# Reading a nanobody interface with a HicB-like antitoxin

Target, a bacterial HicB-like antitoxin domain protein: MRYLVVIEKGSDNYSAYLPDVPGCVAAGRTPEETLQLLAEALELHLEGLKEDGLPIPTPTSVANYIEIEHVSAG

Starting binder, a 116-residue nanobody: QLQLVESGGGLVQAGGSLRLSCTASGSTALMGWFRQGPGKEREFVAVINVGSGSTYYVDSVKGRFTISRDNAKNTLYLQMNSLKSEDTAVYYCAAISAEDYSRAYWGKGTRVTVSS

The two are predicted to dock like this:
């Protein structure tokens, strides 16, 4: 089972979240560290849901890119 | 180490508004709000990335609640509009420290009661 991860660059760090798992977030010094910390947080989060008898979120999100031409930086 | 102090809770009529505040004693990378209603598990409400300003909300509050931050005061806000009785809960501020990304910190909570 795979969940989509979004990693965002900040001023001095990175943050990450999962669109299909609200509230599961992490931050780190690099994208790789951030993803590792997020994976750890996600495992704990999903284990907690199972222990509480709550539903495991279904992965439904996908990501894509749209090519745009002639848009000036603004 | 990192201390979070919430304020702004109170009694409000359904349809009303409240603004919660949370002041952090140190540098944060992520800040957010969770809540625990009577007889319920603590649930996610909203989070903001301190650096980018990006925000994410649980579906039940989208369009009604706004998370924001004053960088100069190191203070997190939650503007709650169109309040419903279902929003009655103790609201907790949470943060991930910018000095240790593996640690999350929690405030003691502020109570919001929405009367019908």
């Amino acid at each position: 089972m795979r969940y989509l991860v979004v990693i965002e660059k900040g001023s001095d760090n990175y943050s990450a979240y999962l669109p299909d798992v609200p509230g599961c977030v992490a931050a780190g010094r690099t994208p790789e560290e951030t993803l590792q910390l997020l994976a750890e947080a996600l495992e704990l989060h999903l284990e907690g849901l199972k222990e509480d008898g709550l539903p495991i979120p279904t992965p439904t999100s996908v990501a894509n890119y749209i090519e745009i031409e002639h848009v000036s930086a603004g | 180490q990192l201390q979070l102090v919430e304020s702004g809770g109170g009694l409000v009529q359904a349809g009303g508004s409240l603004r919660l505040s949370c002041t952090a004693s140190g540098s944060t990378a992520l800040m957010g709000w969770f809540r625990q209603g009577p007889g319920k598990e603590r649930e996610f409400v909203a989070v903001i990335n301190v650096g980018s300003g990006s925000t994410y909300y649980v579906d039940s509050v989208k369009g009604r609640f706004t998370i924001s931050r004053d960088n100069a005061k190191n203070t997190l806000y939650l503007q709650m509009n169109s309040l419903k009785s279902e929003d009655t809960a103790v609201y907790y501020c949470a943060a991930i420290s910018a000095e240790d990304y593996s640690r999350a910190y929690w405030g003691k909570g502020t109570r919001v009661t929405v009367s019908s």

The site takes in target strands (Glu8, Lys9, Ser15 to Tyr17, Ala26 to Gly28), adjoining loops (Gly10 to Asn13, Pro22 to Val25, Arg29) and the helical residues Glu33, Leu37 and Asp52. Numbering is sequential along each chain and follows no antibody scheme.

All structures and changes in binding here come from computation, not measurement. Each variant makes its swaps in the template, the best binder so far.

## The polar contacts and the central strand

Q: Is N49D+S52D predicted to help or hurt?

A: It hurts. Binder Asn49 and Ser52 hydrogen-bond to target Ser15 and Glu8 respectively, and the variant has no reliable pose. New negative charges near Glu8 are plausibly repelled, though neither swap is tested alone.

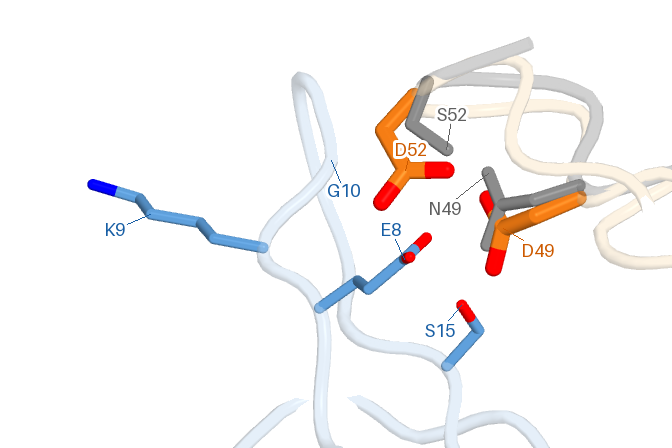
N49D+S52D near target Glu8 and Ser15, with old side chains gray, new ones orange and target residues blue. Dashes in these pictures mark polar contacts in a single prediction; the text goes by what most predictions agree on, which may be fewer bonds.

Q: In which direction does N49G+Y101F push predicted binding?

A: Downward. Glycine cannot make Asn49's bond to target Ser15. Binder Tyr101 lies against target Asn13, Ala27, Gly28 and Arg29 and hydrogen-bonds to Asn13; phenylalanine keeps its ring but lacks the hydroxyl. Either loss could explain why the variant is not placed with confidence.

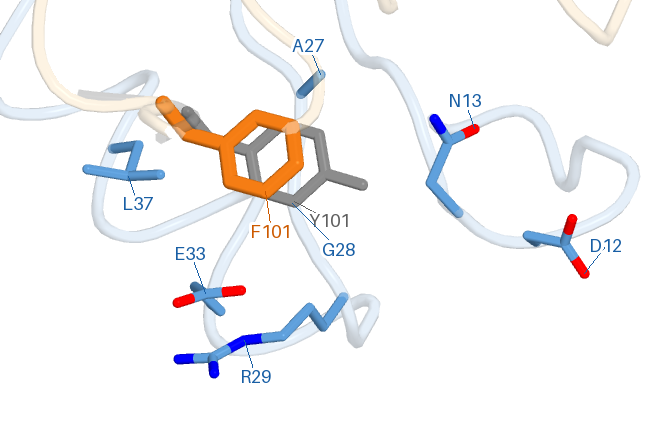
Y101F beside target Asn13, Ala27, Gly28 and Arg29.

Q: Explain what L30T does to the nanobody's predicted binding.

A: It impairs it. Binder Leu30 rests on target Val25, Ala26 and Ala27. The shorter, more polar threonine probably covers this nonpolar stretch poorly, and no dependable pose emerges.

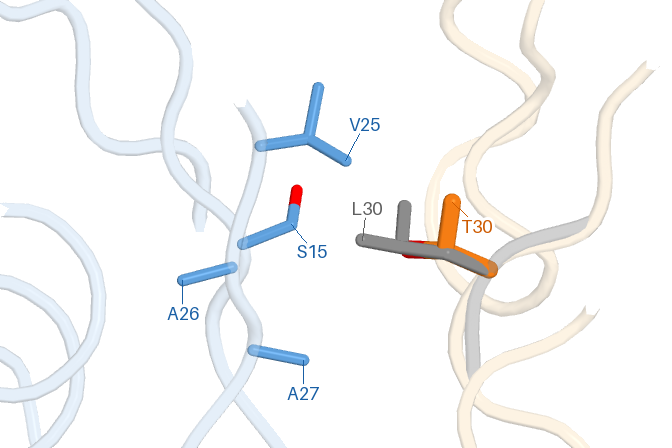
L30T beside target Val25, Ala26 and Ala27.

Q: Is the G51D+A104T variant predicted to be the better binder?

A: No, predicted comparable, so the template stays. Binder Gly51 only grazes target Ser11, and Ala104 has no lasting contact, so there may be little to lose. The variant's pose is too uncertain to show what the new side chains do.

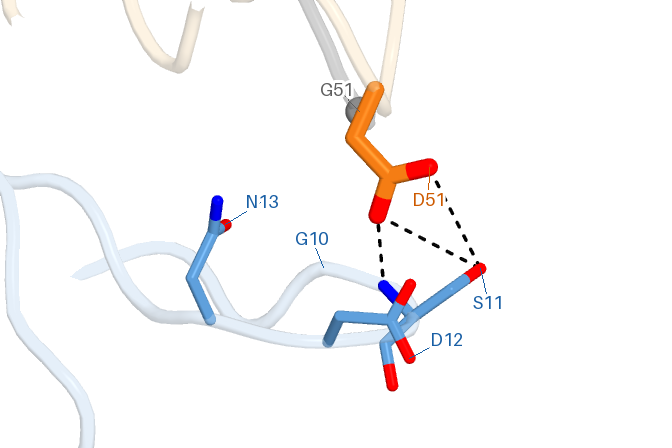
G51D beside the target loop from Gly10 to Asn13.

Q: Is predicted binding better after Y56L+Y101F, or not?

A: Not better; worse. Binder Tyr56 hydrogen-bonds to target Glu8 and leans on Tyr17, while binder Tyr101 bonds to target Asn13. Neither replacement side chain can hydrogen-bond, a possible cause, but the pose is unresolved and the blame cannot be divided.

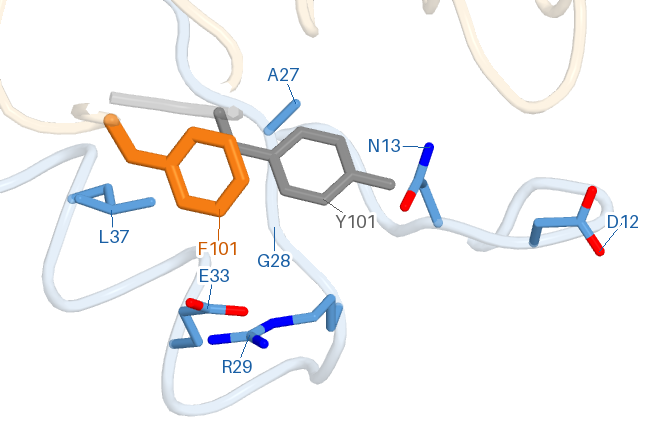
Y101F with target Asn13 and Ala27 to Arg29.

Q: Is L30N+Y56R expected to help or hurt?

A: It hurts. Asparagine puts a polar amide where binder Leu30 covers target Val25 to Ala27. Arginine could in principle pair with target Glu8, but it gives up the ring that meets target Tyr17, and no trustworthy pose supports such a pairing.

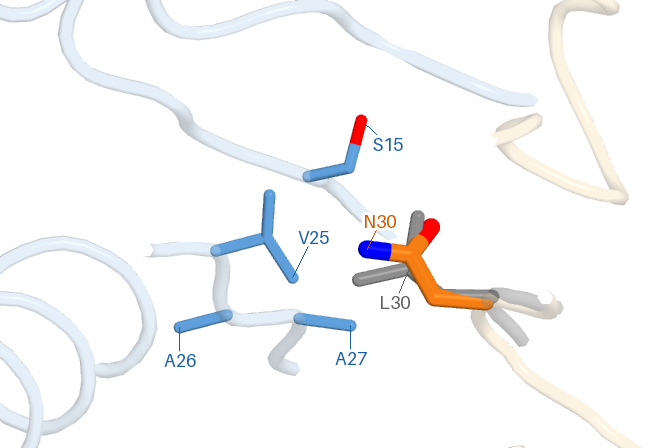
L30N near target Ser15 and Val25 to Ala27.

## Around target Glu8, Gly10 and Tyr17

Q: In which direction does V47W+S52I push modelled binding?

A: Upward, and this variant becomes the template. Binder Val47 hardly reaches target Val25, whereas Trp47 sits against it. Binder Ile52 trades serine's hydrogen bond to target Glu8 for packing against Glu8 and Gly10. Burying more surface seems to outweigh the lost bond, though the credit belongs to the pair.

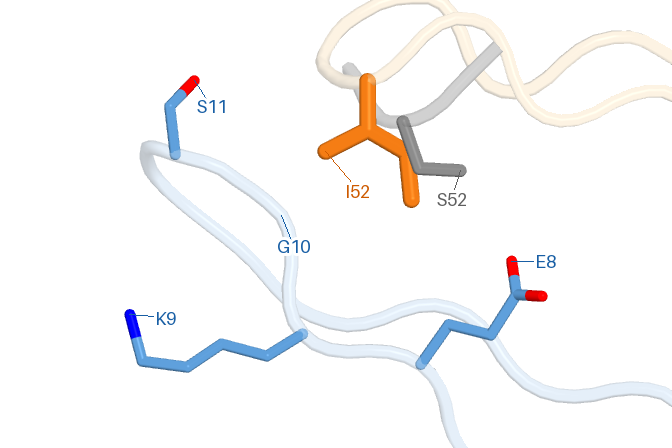
S52I beside target Glu8 and Gly10.

Q: Explain what S54G+Y101H does to computed binding.

A: It impairs it severely. Glycine removes the hydroxyl with which binder Ser54 can bond to target Glu8. Histidine offers a smaller, more polar ring than Tyr101 to target Asn13 and Ala27 to Arg29. Both may matter; the variant finds no convincing pose.

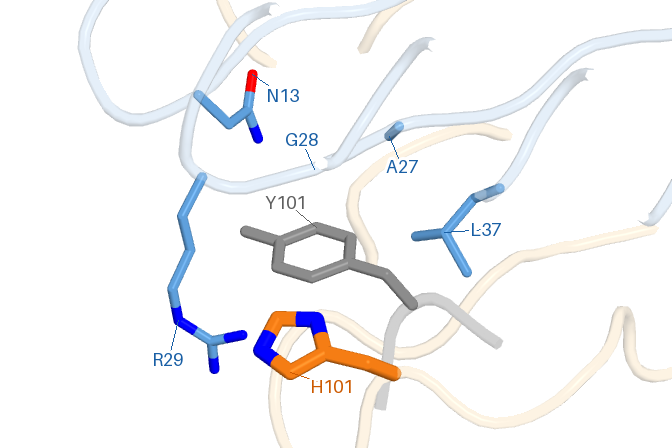
Y101H near target Asn13, Ala27 and Arg29.

Q: Is the A29K+Y56R variant predicted to be the better binder?

A: No, predicted far worse. Binder Ala29 only brushes target Asn13 and Ala27, while Tyr56 engages target Glu8 and Tyr17. Long, charged replacements may fit these spots badly, although their placement is uncertain. Arg56 has now featured in two poorer variants, never alone.

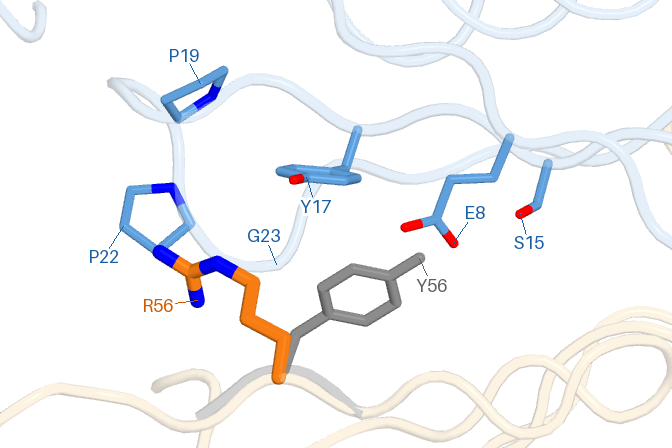
Y56R among target Glu8, Tyr17 and Pro22.

Q: Is predicted binding better after G51D alone, or not?

A: Better, yes, and the swap is kept. Where glycine scarcely meets target Ser11, binder Asp51 hydrogen-bonds to its backbone and lies against Gly10. A carboxylate suits a loop's exposed backbone amides. Elsewhere, binder Glu41 gains contact with target Asp52, despite their like charges. The earlier neutral result involves both A104T and a different template, so either could account for the difference.

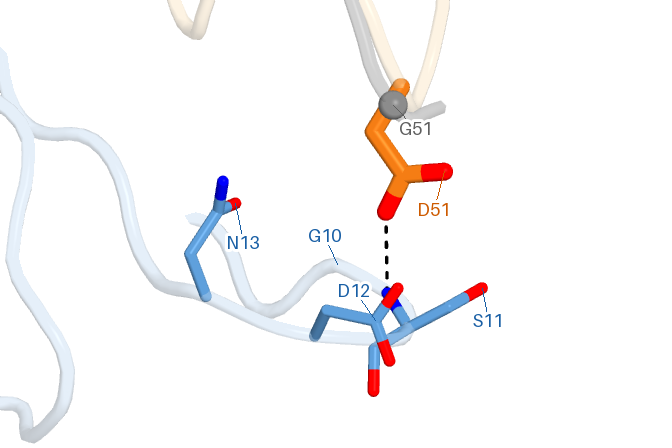
G51D next to target Gly10 and Ser11.

Q: Is Y56I predicted to help or hurt?

A: It helps, and Ile56 joins the template. By this stage binder Tyr56 shows no bond to target Glu8 and simply rests on Tyr17, as isoleucine also does. A compact hydrophobe may fit more easily, but the contacts alone do not explain the gain.

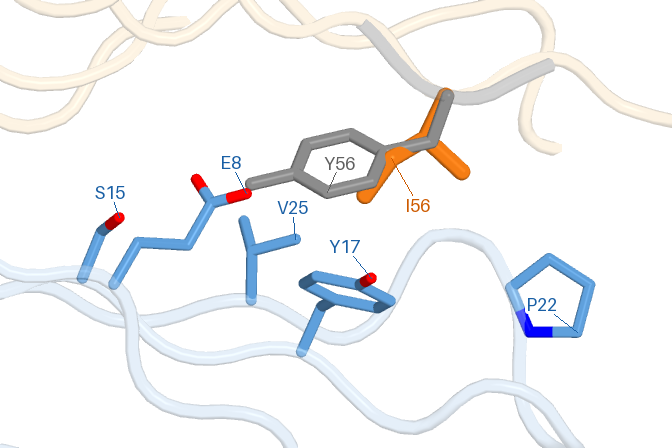
Y56I near target Glu8, Tyr17 and Pro22.

## The Val25 to Arg29 stretch and its neighbours

Q: In which direction does I96L push predicted binding?

A: Steeply downward. Binder Ile96 touches target Val25 and Ala26; Leu96 keeps only Ala26, and binder Leu30 loses its own contact with Ala26. Since the side chains are isomers, the position of the branch appears to matter.

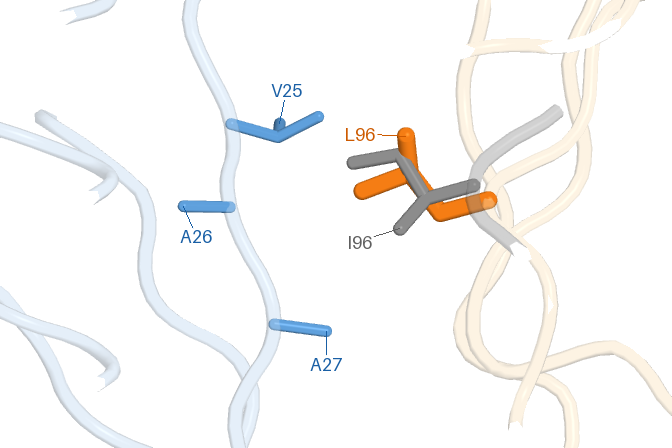
I96L beside target Val25, Ala26 and Ala27.

Q: Explain what D51R+I56L does to modelled binding.

A: It greatly impairs it. Binder Asp51 hydrogen-bonds to both the backbone and side chain of target Ser11, and arginine replaces this short acceptor with a long donor. Leucine reshapes the surface facing target Tyr17. Without a reliable pose, either swap could be responsible.

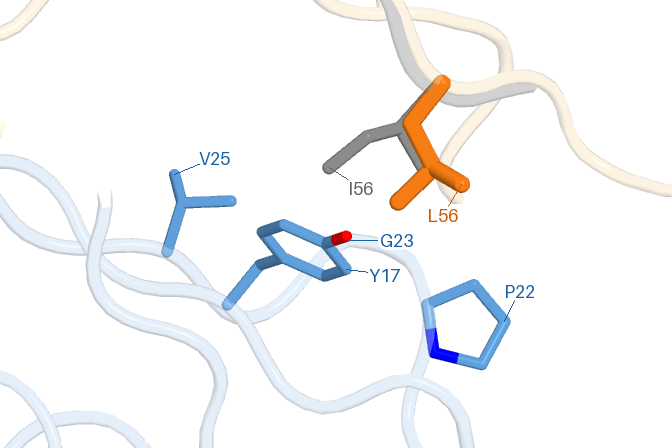
I56L near target Tyr17 and Pro22.

Q: Is the Y101D variant predicted to be the better binder?

A: No, predicted far worse. Binder Tyr101 spreads over target Asn13, Ala27, Gly28 and Arg29, and with aspartate the complex cannot be modelled confidently. This lone swap suggests that a small acid cannot replace the broad ring, even with target Arg29 nearby.

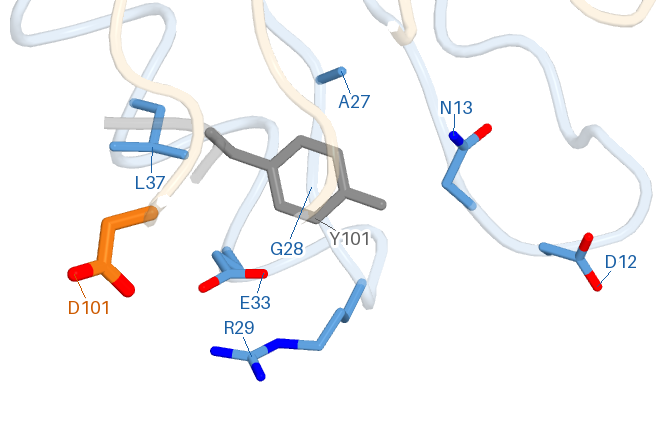
Y101D with target Asn13, Arg29 and Glu33.

Q: Is computed binding better after I56V+Y101Q, or not?

A: Not better; much worse. Valine shortens the binder side chain facing target Tyr17, and glutamine lacks Tyr101's flat face for target Ala27 to Arg29. Lost packing is a reasonable guess, but no firm pose confirms it.

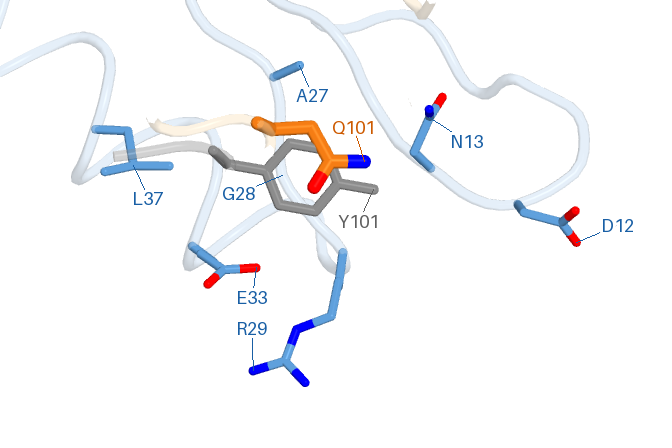
Y101Q beside target Asn13 and Ala27 to Arg29.

Q: Is L30W+S54H predicted to help or hurt?

A: It helps greatly, and both swaps are kept. Like Leu30 in the template, binder Trp30 lies against target Ser15 and Val25, but it hydrogen-bonds to the Ala26 backbone where leucine only packs. Binder His54 preserves serine's bond to target Glu8 and adds packing against Glu8 and Tyr17. Rings that combine surface with a polar group seem well suited here, though their separate shares are unknown.

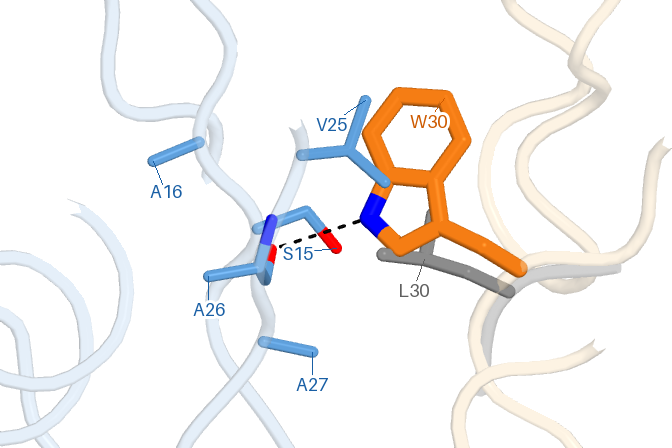
L30W beside target Ser15, Val25 and Ala26.

## The whole interface

The best design carries L30W+V47W+G51D+S52I+S54H+Y56I. It is predicted to bind far better than the start, with a confidently modelled interface.

Its sequence: QLQLVESGGGLVQAGGSLRLSCTASGSTAWMGWFRQGPGKEREFVAWINVDIGHTIYVDSVKGRFTISRDNAKNTLYLQMNSLKSEDTAVYYCAAISAEDYSRAYWGKGTRVTVSS

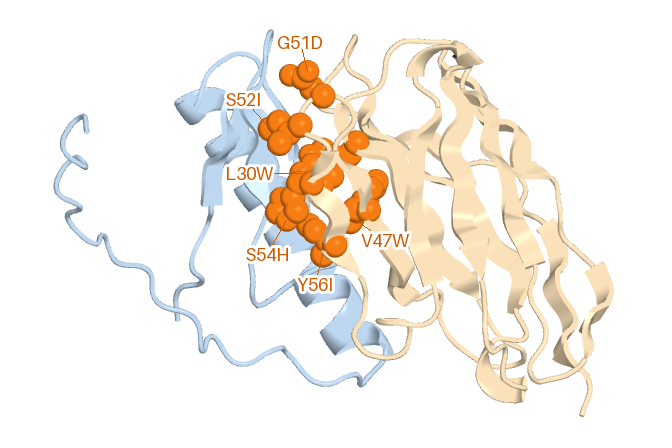
The final complex, with the target pale blue, the binder pale orange and side chains that differ from the start as orange spheres.

The predictions favor large, well-shaped hydrophobic groups along target Pro22 to Arg29. Binder Phe44 covers Pro22 and Gly23, while Trp47 and Trp30 both meet target Val25 and bond to the backbones of Gly23 and Ala26 respectively. Binder position 96 prefers isoleucine to leucine. Every variant replacing binder Tyr101 fares worse, though only aspartate is tested alone.

Across target Glu8 to Tyr17, they favor hydrogen bonds mixed with packing: binder Asn49 for target Ser15, Asp51 for Ser11, Ile52 for Glu8 and Gly10, His54 for Glu8 and Tyr17, and Ile56 for Tyr17 and Pro22.

They argue against small polar residues at binder position 30 and against losing Tyr101. On the weaker evidence of paired swaps, they also disfavor acids at binder positions 49 and 52, glycine at 49 or 54, arginine at 51 or 56, and leucine or valine at 56.